Interviewer: A glutamate on a helix of our target, a DUF559 domain-containing protein from Cyanobacteriota, hydrogen-bonds directly to the starting antibody Fv's backbone.

The target sequence is: MSEITVLPICPDWAAKASELELAFGQLWVELYPRLDLYVEQKLIPKRRFRFDFCHYPSRVAIEIQGYGPGHYSKRGVDRDNLKHRLAAENGWLVVAVEGEKVRDAEEHHRIAKIIDGRAKEAA

The starting Fv is: VH: EVQLVESGGGLVQPGGSLRLSCAASGFTLSTPGTHWVRQAPGKGLEWVARIITDVSDTRYADSVKGRFTISADTSKNTAYLQMNSLRAEDTAVYYCSRYDISRNSFSAVWGQGTLVTVSS VL: DIQMTQSPSSLSASVGDRVTITCRASQDIYRNLAWYQQKPGKAPKLLIYSASRLASGVPSRFSGSRSGTDFTLTISSLQPEDFATYYCQQSYEDRRTFGQGTKVEIK

The two are predicted to dock like this:
Amino acid sequence: MSEITVLPICPDWAAKASELELAFGQLWVELYPRLDLYVEQKLIPKRRFRFDFCHYPSRVAIEIQGYGPGHYSKRGVDRDNLKHRLAAENGWLVVAVEGEKVRDAEEHHRIAKIIDGRAKEAA
Amino acid sequence: EVQLVESGGGLVQPGGSLRLSCAASGFTLSTPGTHWVRQAPGKGLEWVARIITDVSDTRYADSVKGRFTISADTSKNTAYLQMNSLRAEDTAVYYCSRYDISRNSFSAVWGQGTLVTVSS
Amino acid sequence: DIQMTQSPSSLSASVGDRVTITCRASQDIYRNLAWYQQKPGKAPKLLIYSASRLASGVPSRFSGSRSGTDFTLTISSLQPEDFATYYCQQSYEDRRTFGQGTKVEIK
Repeated sequence: MSEITVLPICPDWAAKASELELAFGQLWVELYPRLDLYVEQKLIPKRRFRFDFCHYPSRVAIEIQGYGPGHYSKRGVDRDNLKHRLAAENGWLVVAVEGEKVRDAEEHHRIAKIIDGRAKEAA
Repeated sequence: EVQLVESGGGLVQPGGSLRLSCAASGFTLSTPGTHWVRQAPGKGLEWVARIITDVSDTRYADSVKGRFTISADTSKNTAYLQMNSLRAEDTAVYYCSRYDISRNSFSAVWGQGTLVTVSS
Repeated sequence: DIQMTQSPSSLSASVGDRVTITCRASQDIYRNLAWYQQKPGKAPKLLIYSASRLASGVPSRFSGSRSGTDFTLTISSLQPEDFATYYCQQSYEDRRTFGQGTKVEIK
């Protein structure tokens, strides 16, 4: 676990993270320090897709959705659809969080509830 | 310089009310969260409540839930603890402290404490 | 709520002694534990966070360790300024509960 990039102890991630990802991660640590999120993880074998955050015991991945042009282009939509389908094929539940909700405490509570439910069933 | 100053303590009869203030300087209360911790005379520390101001999210200890309300006024950079239906067991020094996200702990920044005495 | 049980409630020791304080959590909290020092009339001071990490400016004679739900604060060579009460605090849940404290008296 020495190479693990886990909030909030990974300064290298914090220096590179988008403003929205940083805002989400900081609130998460304050509300749910018990739920370690790994950052910028490749969860799909032999593919280069990276997921913003993930929780391994529950197999929940979290994606922060920006409102940039690429997200609404045909290529961007096709890439996102493939990414999420492959995640599902590999046993990952992908939860998308709109950029305006990264600091919404209720959104964090909902995600934590999903994580807790899945982690208990997997045990 | 980062500083927290508590005020508003005093002597009050059971069933009475007080409002404590935690004024911050050198940083903005919006984040990280602000916590109230109390200590009865000769006793240990007890966590009371916290607020994360920019998202208006609050939590309370069961011993005070329904009687105490934590709030903040960002224009005054001050957090408040409204204490109603006070009981003798609420007698304590009340501290406010800033949370330290990077250490997942209370920071070195605590107020000096304000004494609340609930007595007939 | 998570209960944090400290032992002993108090102890007396001489300057230079090795002092050990134990804190047990009522459930698994992994590494989410902090240790604080409090001197009379003052607010608590952070010593250890994440079970074993030394806070800035804290002397290296202080150390923390974890074995399951049992956590230990060790002072390798007690100094006169170490007279204080010590508290553990779980940071696993949002409601950050404290142990009841351990008073250390210098002979």

Designer: That is target E30, and its partner is VH G33. Numbering runs sequentially along each chain. Nothing here is measured; every structure and every effect on binding is a model's prediction.

Interviewer: Does VH I101W, in CDR-H3, make a worse binder than the start?

Designer: No, it is predicted to bind better and becomes the current lead. Isoleucine lies against target Q26, V29 and E30. Tryptophan gives up E30 but reaches target P8 and L22, so its broad ring probably buries more nonpolar surface.

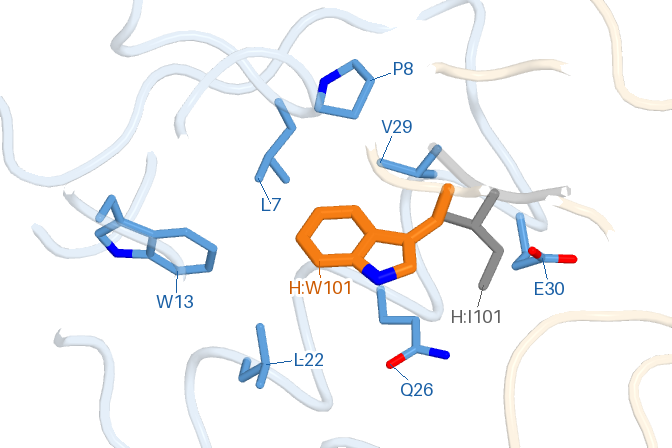
VH I101W, with the old side chain gray, the new orange, and target residues including P8, L22, Q26 and V29 blue. Here and below, any dashes link polar atoms that lie close in one sampled model; the description keeps to bonds found in a majority of the models.

Interviewer: Briefly, what is the expected effect of VH G33R, in CDR-H1?

Designer: It is expected to diminish binding sharply. Glycine's backbone bonds to target E30, whereas this candidate has no reliable placement. A long side chain may obstruct that close approach.

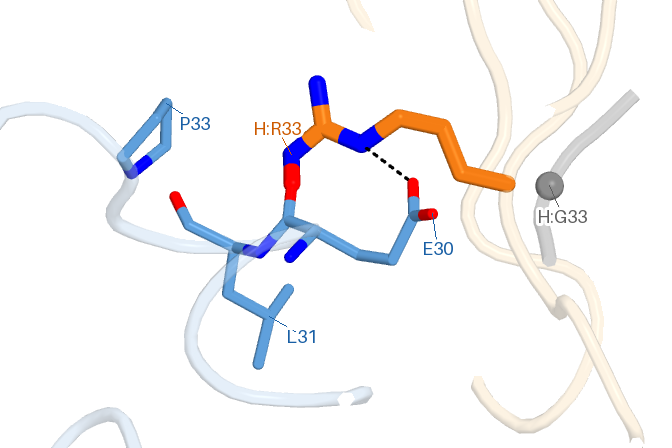
VH G33R beside target E30, L31 and P33.

Interviewer: Does VH I52H, in CDR-H2, gain or lose affinity?

Designer: It loses a great deal of predicted affinity. Isoleucine nestles against target L27, E30 and L31. Histidine gives no trustworthy pose, perhaps because a flat, polar ring suits those leucines poorly.

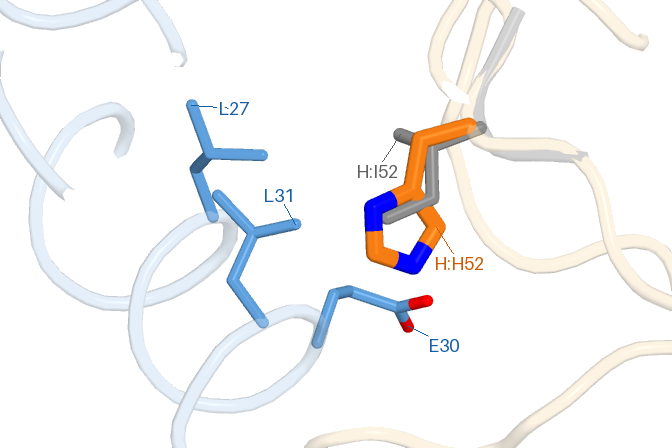
VH I52H laid onto the earlier pose, with target L27, E30 and L31.

Interviewer: What outcome do you expect for VH G33T?

Designer: Binding is likely to be severely impaired, and the model finds no convincing complex. Since threonine fares like arginine, I infer that even a modest side chain crowds target E30 or disturbs a backbone shape that glycine allows.

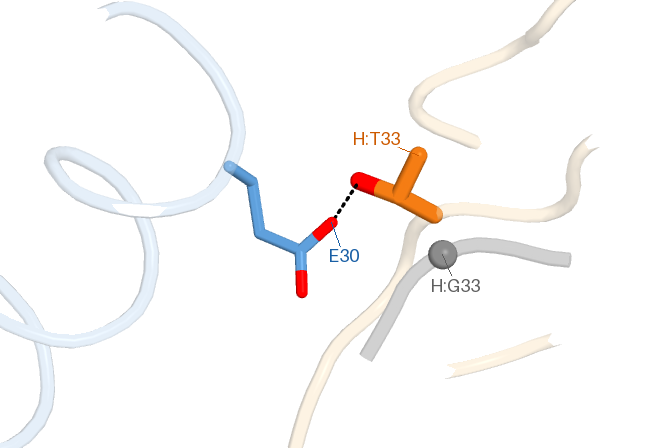
VH G33T beside target E30.

Interviewer: True or false: VH D57Y, in CDR-H2, weakens binding.

Designer: True, it is predicted to become far weaker. Aspartate only grazes target L31, A105 and H109, and the candidate's pose is uncertain. Those light contacts don't explain so large a loss.

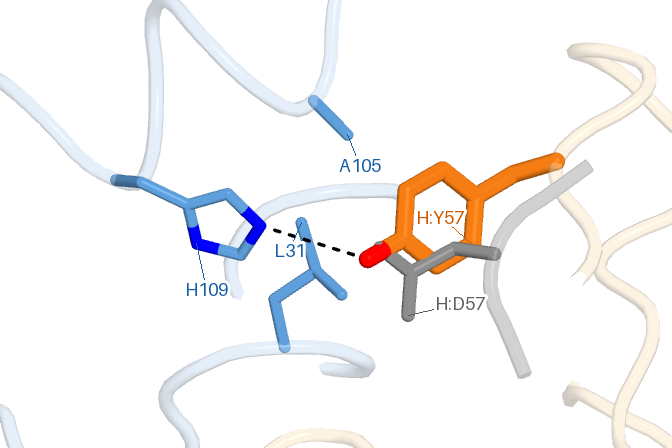
VH D57Y with target L31, A105 and H109.

Interviewer: How does VH D54L, in the same loop, stack up against the current lead?

Designer: Ahead in predicted binding, so it is carried forward. The aspartate's initial salt bridge with target R103 is only a faint contact once VH W101 is present. Leucine rests against that arginine, plausibly using its hydrocarbon stem. Meanwhile, VH W101 trades target P8 for I9 and G25.

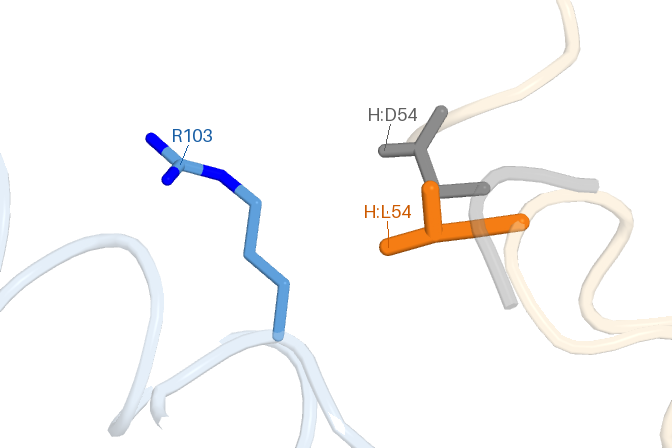
VH D54L beside target R103.

Interviewer: Is binding worse with VH Y99A and VH N104R together in CDR-H3?

Designer: Yes, it is predicted to be far worse. Alanine loses tyrosine's slight contact with target E30, and arginine skims target P11 and A15 where asparagine lay against V29. The pose shifts, and VH W101 also loses target V29. The tyrosine may brace the loop, but this pair alone cannot establish that.

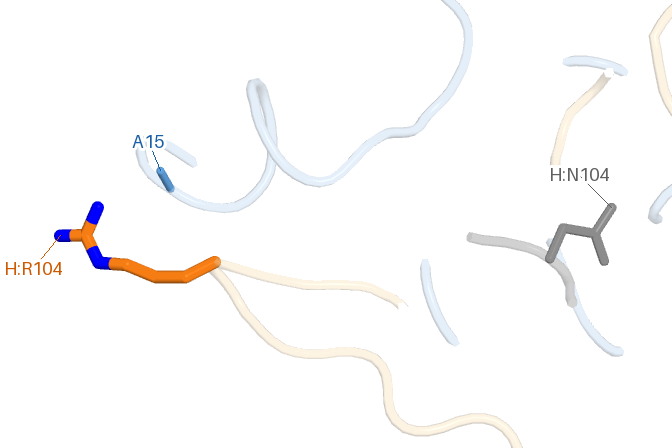
VH N104R near target A15, with the old binder laid onto the new pose.

Interviewer: What should VH N104R do alongside VL E93D, in CDR-L3?

Designer: It is expected to have little effect, so the current lead stays. Arginine keeps target V29, bonds to the backbone of target P33 and forms a salt bridge with target D36. Either VL acid just brushes that proline. The cost of shedding water may offset the new bonds. Arginine's tolerance here points to VH Y99A, alone or in combination, in the previous loss.

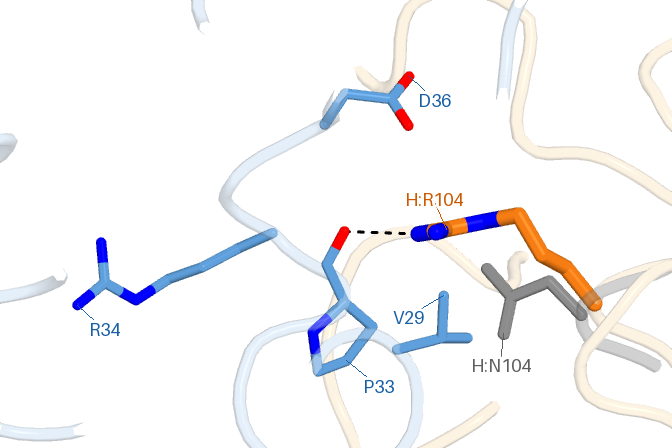
VH N104R with target V29, P33, R34 and D36.

Interviewer: Does VH S102M with VL R53K gain or lose affinity?

Designer: Neither; predicted affinity is conserved, and the pair is dropped. In CDR-H3, methionine keeps target P11 and adds A14. In CDR-L2, lysine loses a marginal contact with target P8. VL Y49 also leaves target P11, so gains and losses may cancel.

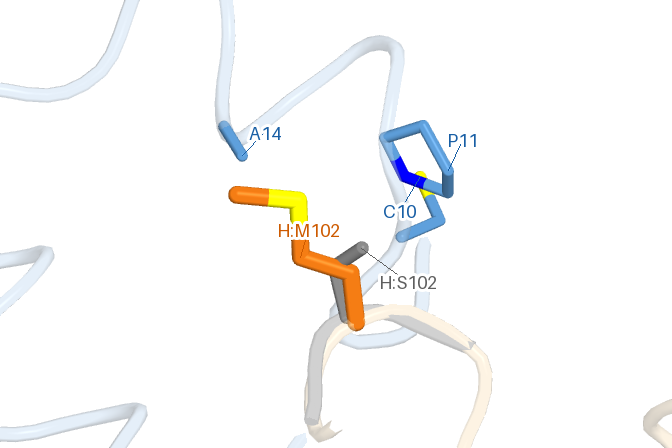
VH S102M with target C10, P11 and A14.

Interviewer: What is the outlook for VH P32L with VH D57A?

Designer: Modelled binding is greatly impaired, with no dependable pose. The CDR-H1 proline lightly meets target Q26 and E30, while the aspartate now leans on target L31. Both may hold their loops in shape, but their effects cannot be separated.

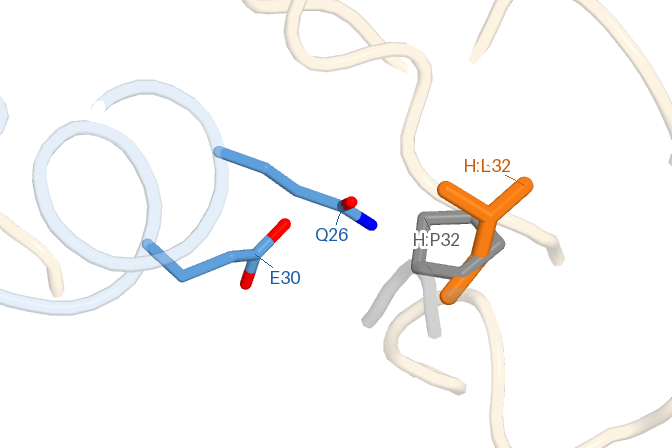
VH P32L near target Q26 and E30.

Interviewer: True or false: VL E93D alone weakens binding.

Designer: False; computed binding hardly shifts, and the current lead stands. Both acids sit at the edge of target P33, so their length seems unimportant. VL R96 loses its bond to the target V29 backbone at no evident cost.

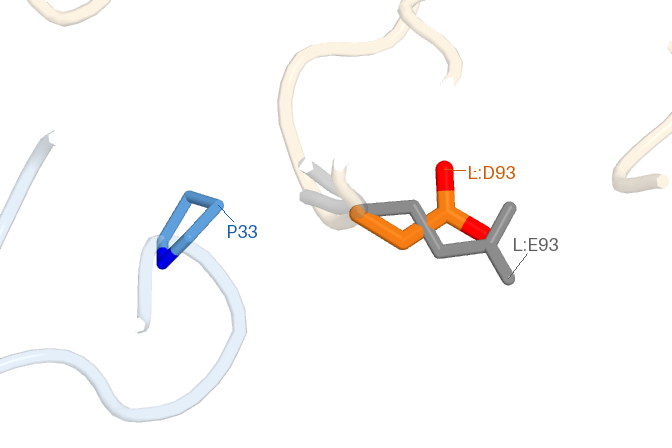
VL E93D beside target P33.

Interviewer: How does the candidate with VH L54Y and VH R103V compare?

Designer: It is predicted to fall behind the current lead. Tyrosine keeps target R103 and adds L27, while the CDR-H3 valine touches target P11 as arginine did. VL R31 loses target P8, but the contacts neither clearly explain the decline nor single out a replacement.

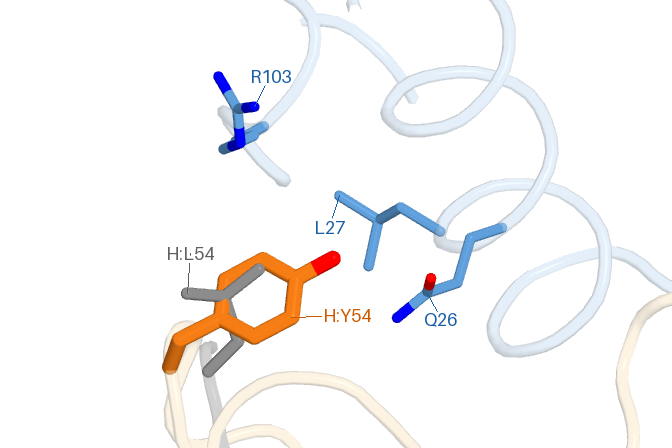
VH L54Y with target Q26, L27 and R103.

Interviewer: Do VH G33L and VL Y92A make a worse binder?

Designer: Yes, far worse in the prediction, and no credible pose emerges. Glycine bonds to target E30, and the CDR-L3 tyrosine lies against target R34, their backbones hydrogen-bonded. The result fits the other VH G33 replacements, so the cost of removing the ring remains unknown.

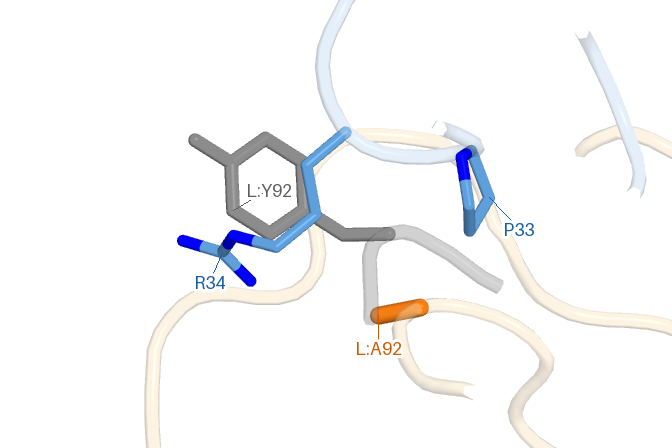
VL Y92A with target P33 and R34.

Interviewer: In short, what should VH D57F with VL N32V do?

Designer: They are expected to diminish binding greatly. Phenylalanine retains target L31, while the CDR-L1 valine exchanges a hydrogen bond to target D36 for contact with P33 and R34. The pose moves, and CDR-H3 loses contacts with target P11 and W13. Either replacement could be responsible.

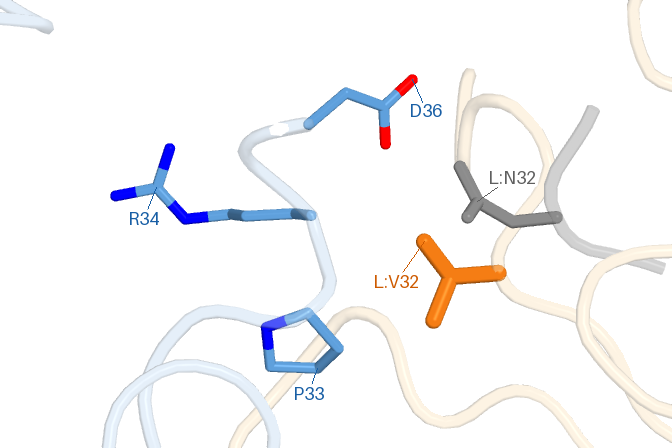
VL N32V with target P33, R34 and D36.

Interviewer: Is affinity gained or lost with VL D94T and VL R96K, in CDR-L3?

Designer: Predicted affinity is gained, and this becomes the current lead. Threonine settles against target P33, where aspartate only skirted E30, L31 and P33. Lysine gives up arginine's bond to the target V29 backbone, while VH R50 gains one to the target E30 backbone. Removing an acid near that glutamate may ease repulsion, but the credit belongs to the pair.

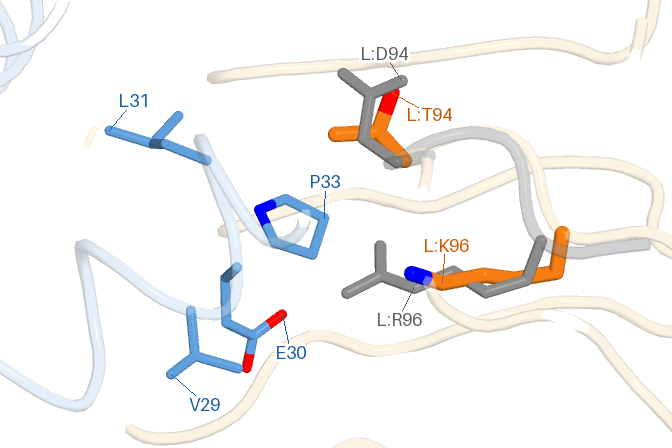
VL D94T and VL R96K with target V29, E30, L31 and P33.

Interviewer: What do you expect from VH L54I?

Designer: Predicted binding is comparable, so leucine stays. Isoleucine meets target R103 more loosely, and VL N32 loses its bond to target D36. The position seems to accept either aliphatic shape.

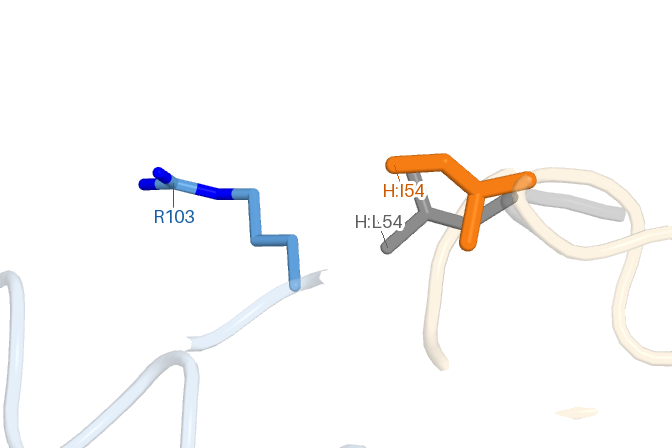
VH L54I beside target R103.

Interviewer: Which design is best overall?

Designer: The one carrying VH I101W, VH D54L, VL D94T and VL R96K. It is predicted to bind far better than the start, with a confidently modelled interface.

Its sequence is: VH: EVQLVESGGGLVQPGGSLRLSCAASGFTLSTPGTHWVRQAPGKGLEWVARIITLVSDTRYADSVKGRFTISADTSKNTAYLQMNSLRAEDTAVYYCSRYDWSRNSFSAVWGQGTLVTVSS VL: DIQMTQSPSSLSASVGDRVTITCRASQDIYRNLAWYQQKPGKAPKLLIYSASRLASGVPSRFSGSRSGTDFTLTISSLQPEDFATYYCQQSYETRKTFGQGTKVEIK

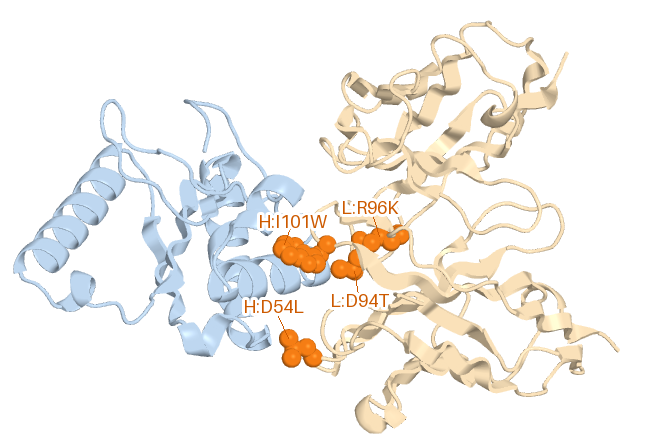
The whole final complex, target pale blue and binder pale orange, with side chains that differ from the start as orange spheres.

Interviewer: What does this target want from a binder?

Designer: The predictions favor a large aromatic at VH 101, where tryptophan covers target I9, W13, A14, L22, G25, Q26 and V29. They favor glycine at VH 33 against target E30, isoleucine at VH 52 against target L27 and L31, and leucine or isoleucine at VH 54 beside target R103.

In VL, they favor T94 with K96 near target P33. VL Y92 meets target R34 and VL N32 bonds to target D36, though neither is tested alone.

They argue against side chains at VH 33 and histidine at VH 52, and for caution with VH D57 and VH Y99, since every candidate replacing either fares far worse. Extra contacts, even a salt bridge, need not improve predicted binding, so preserve the close fit around target E30 first.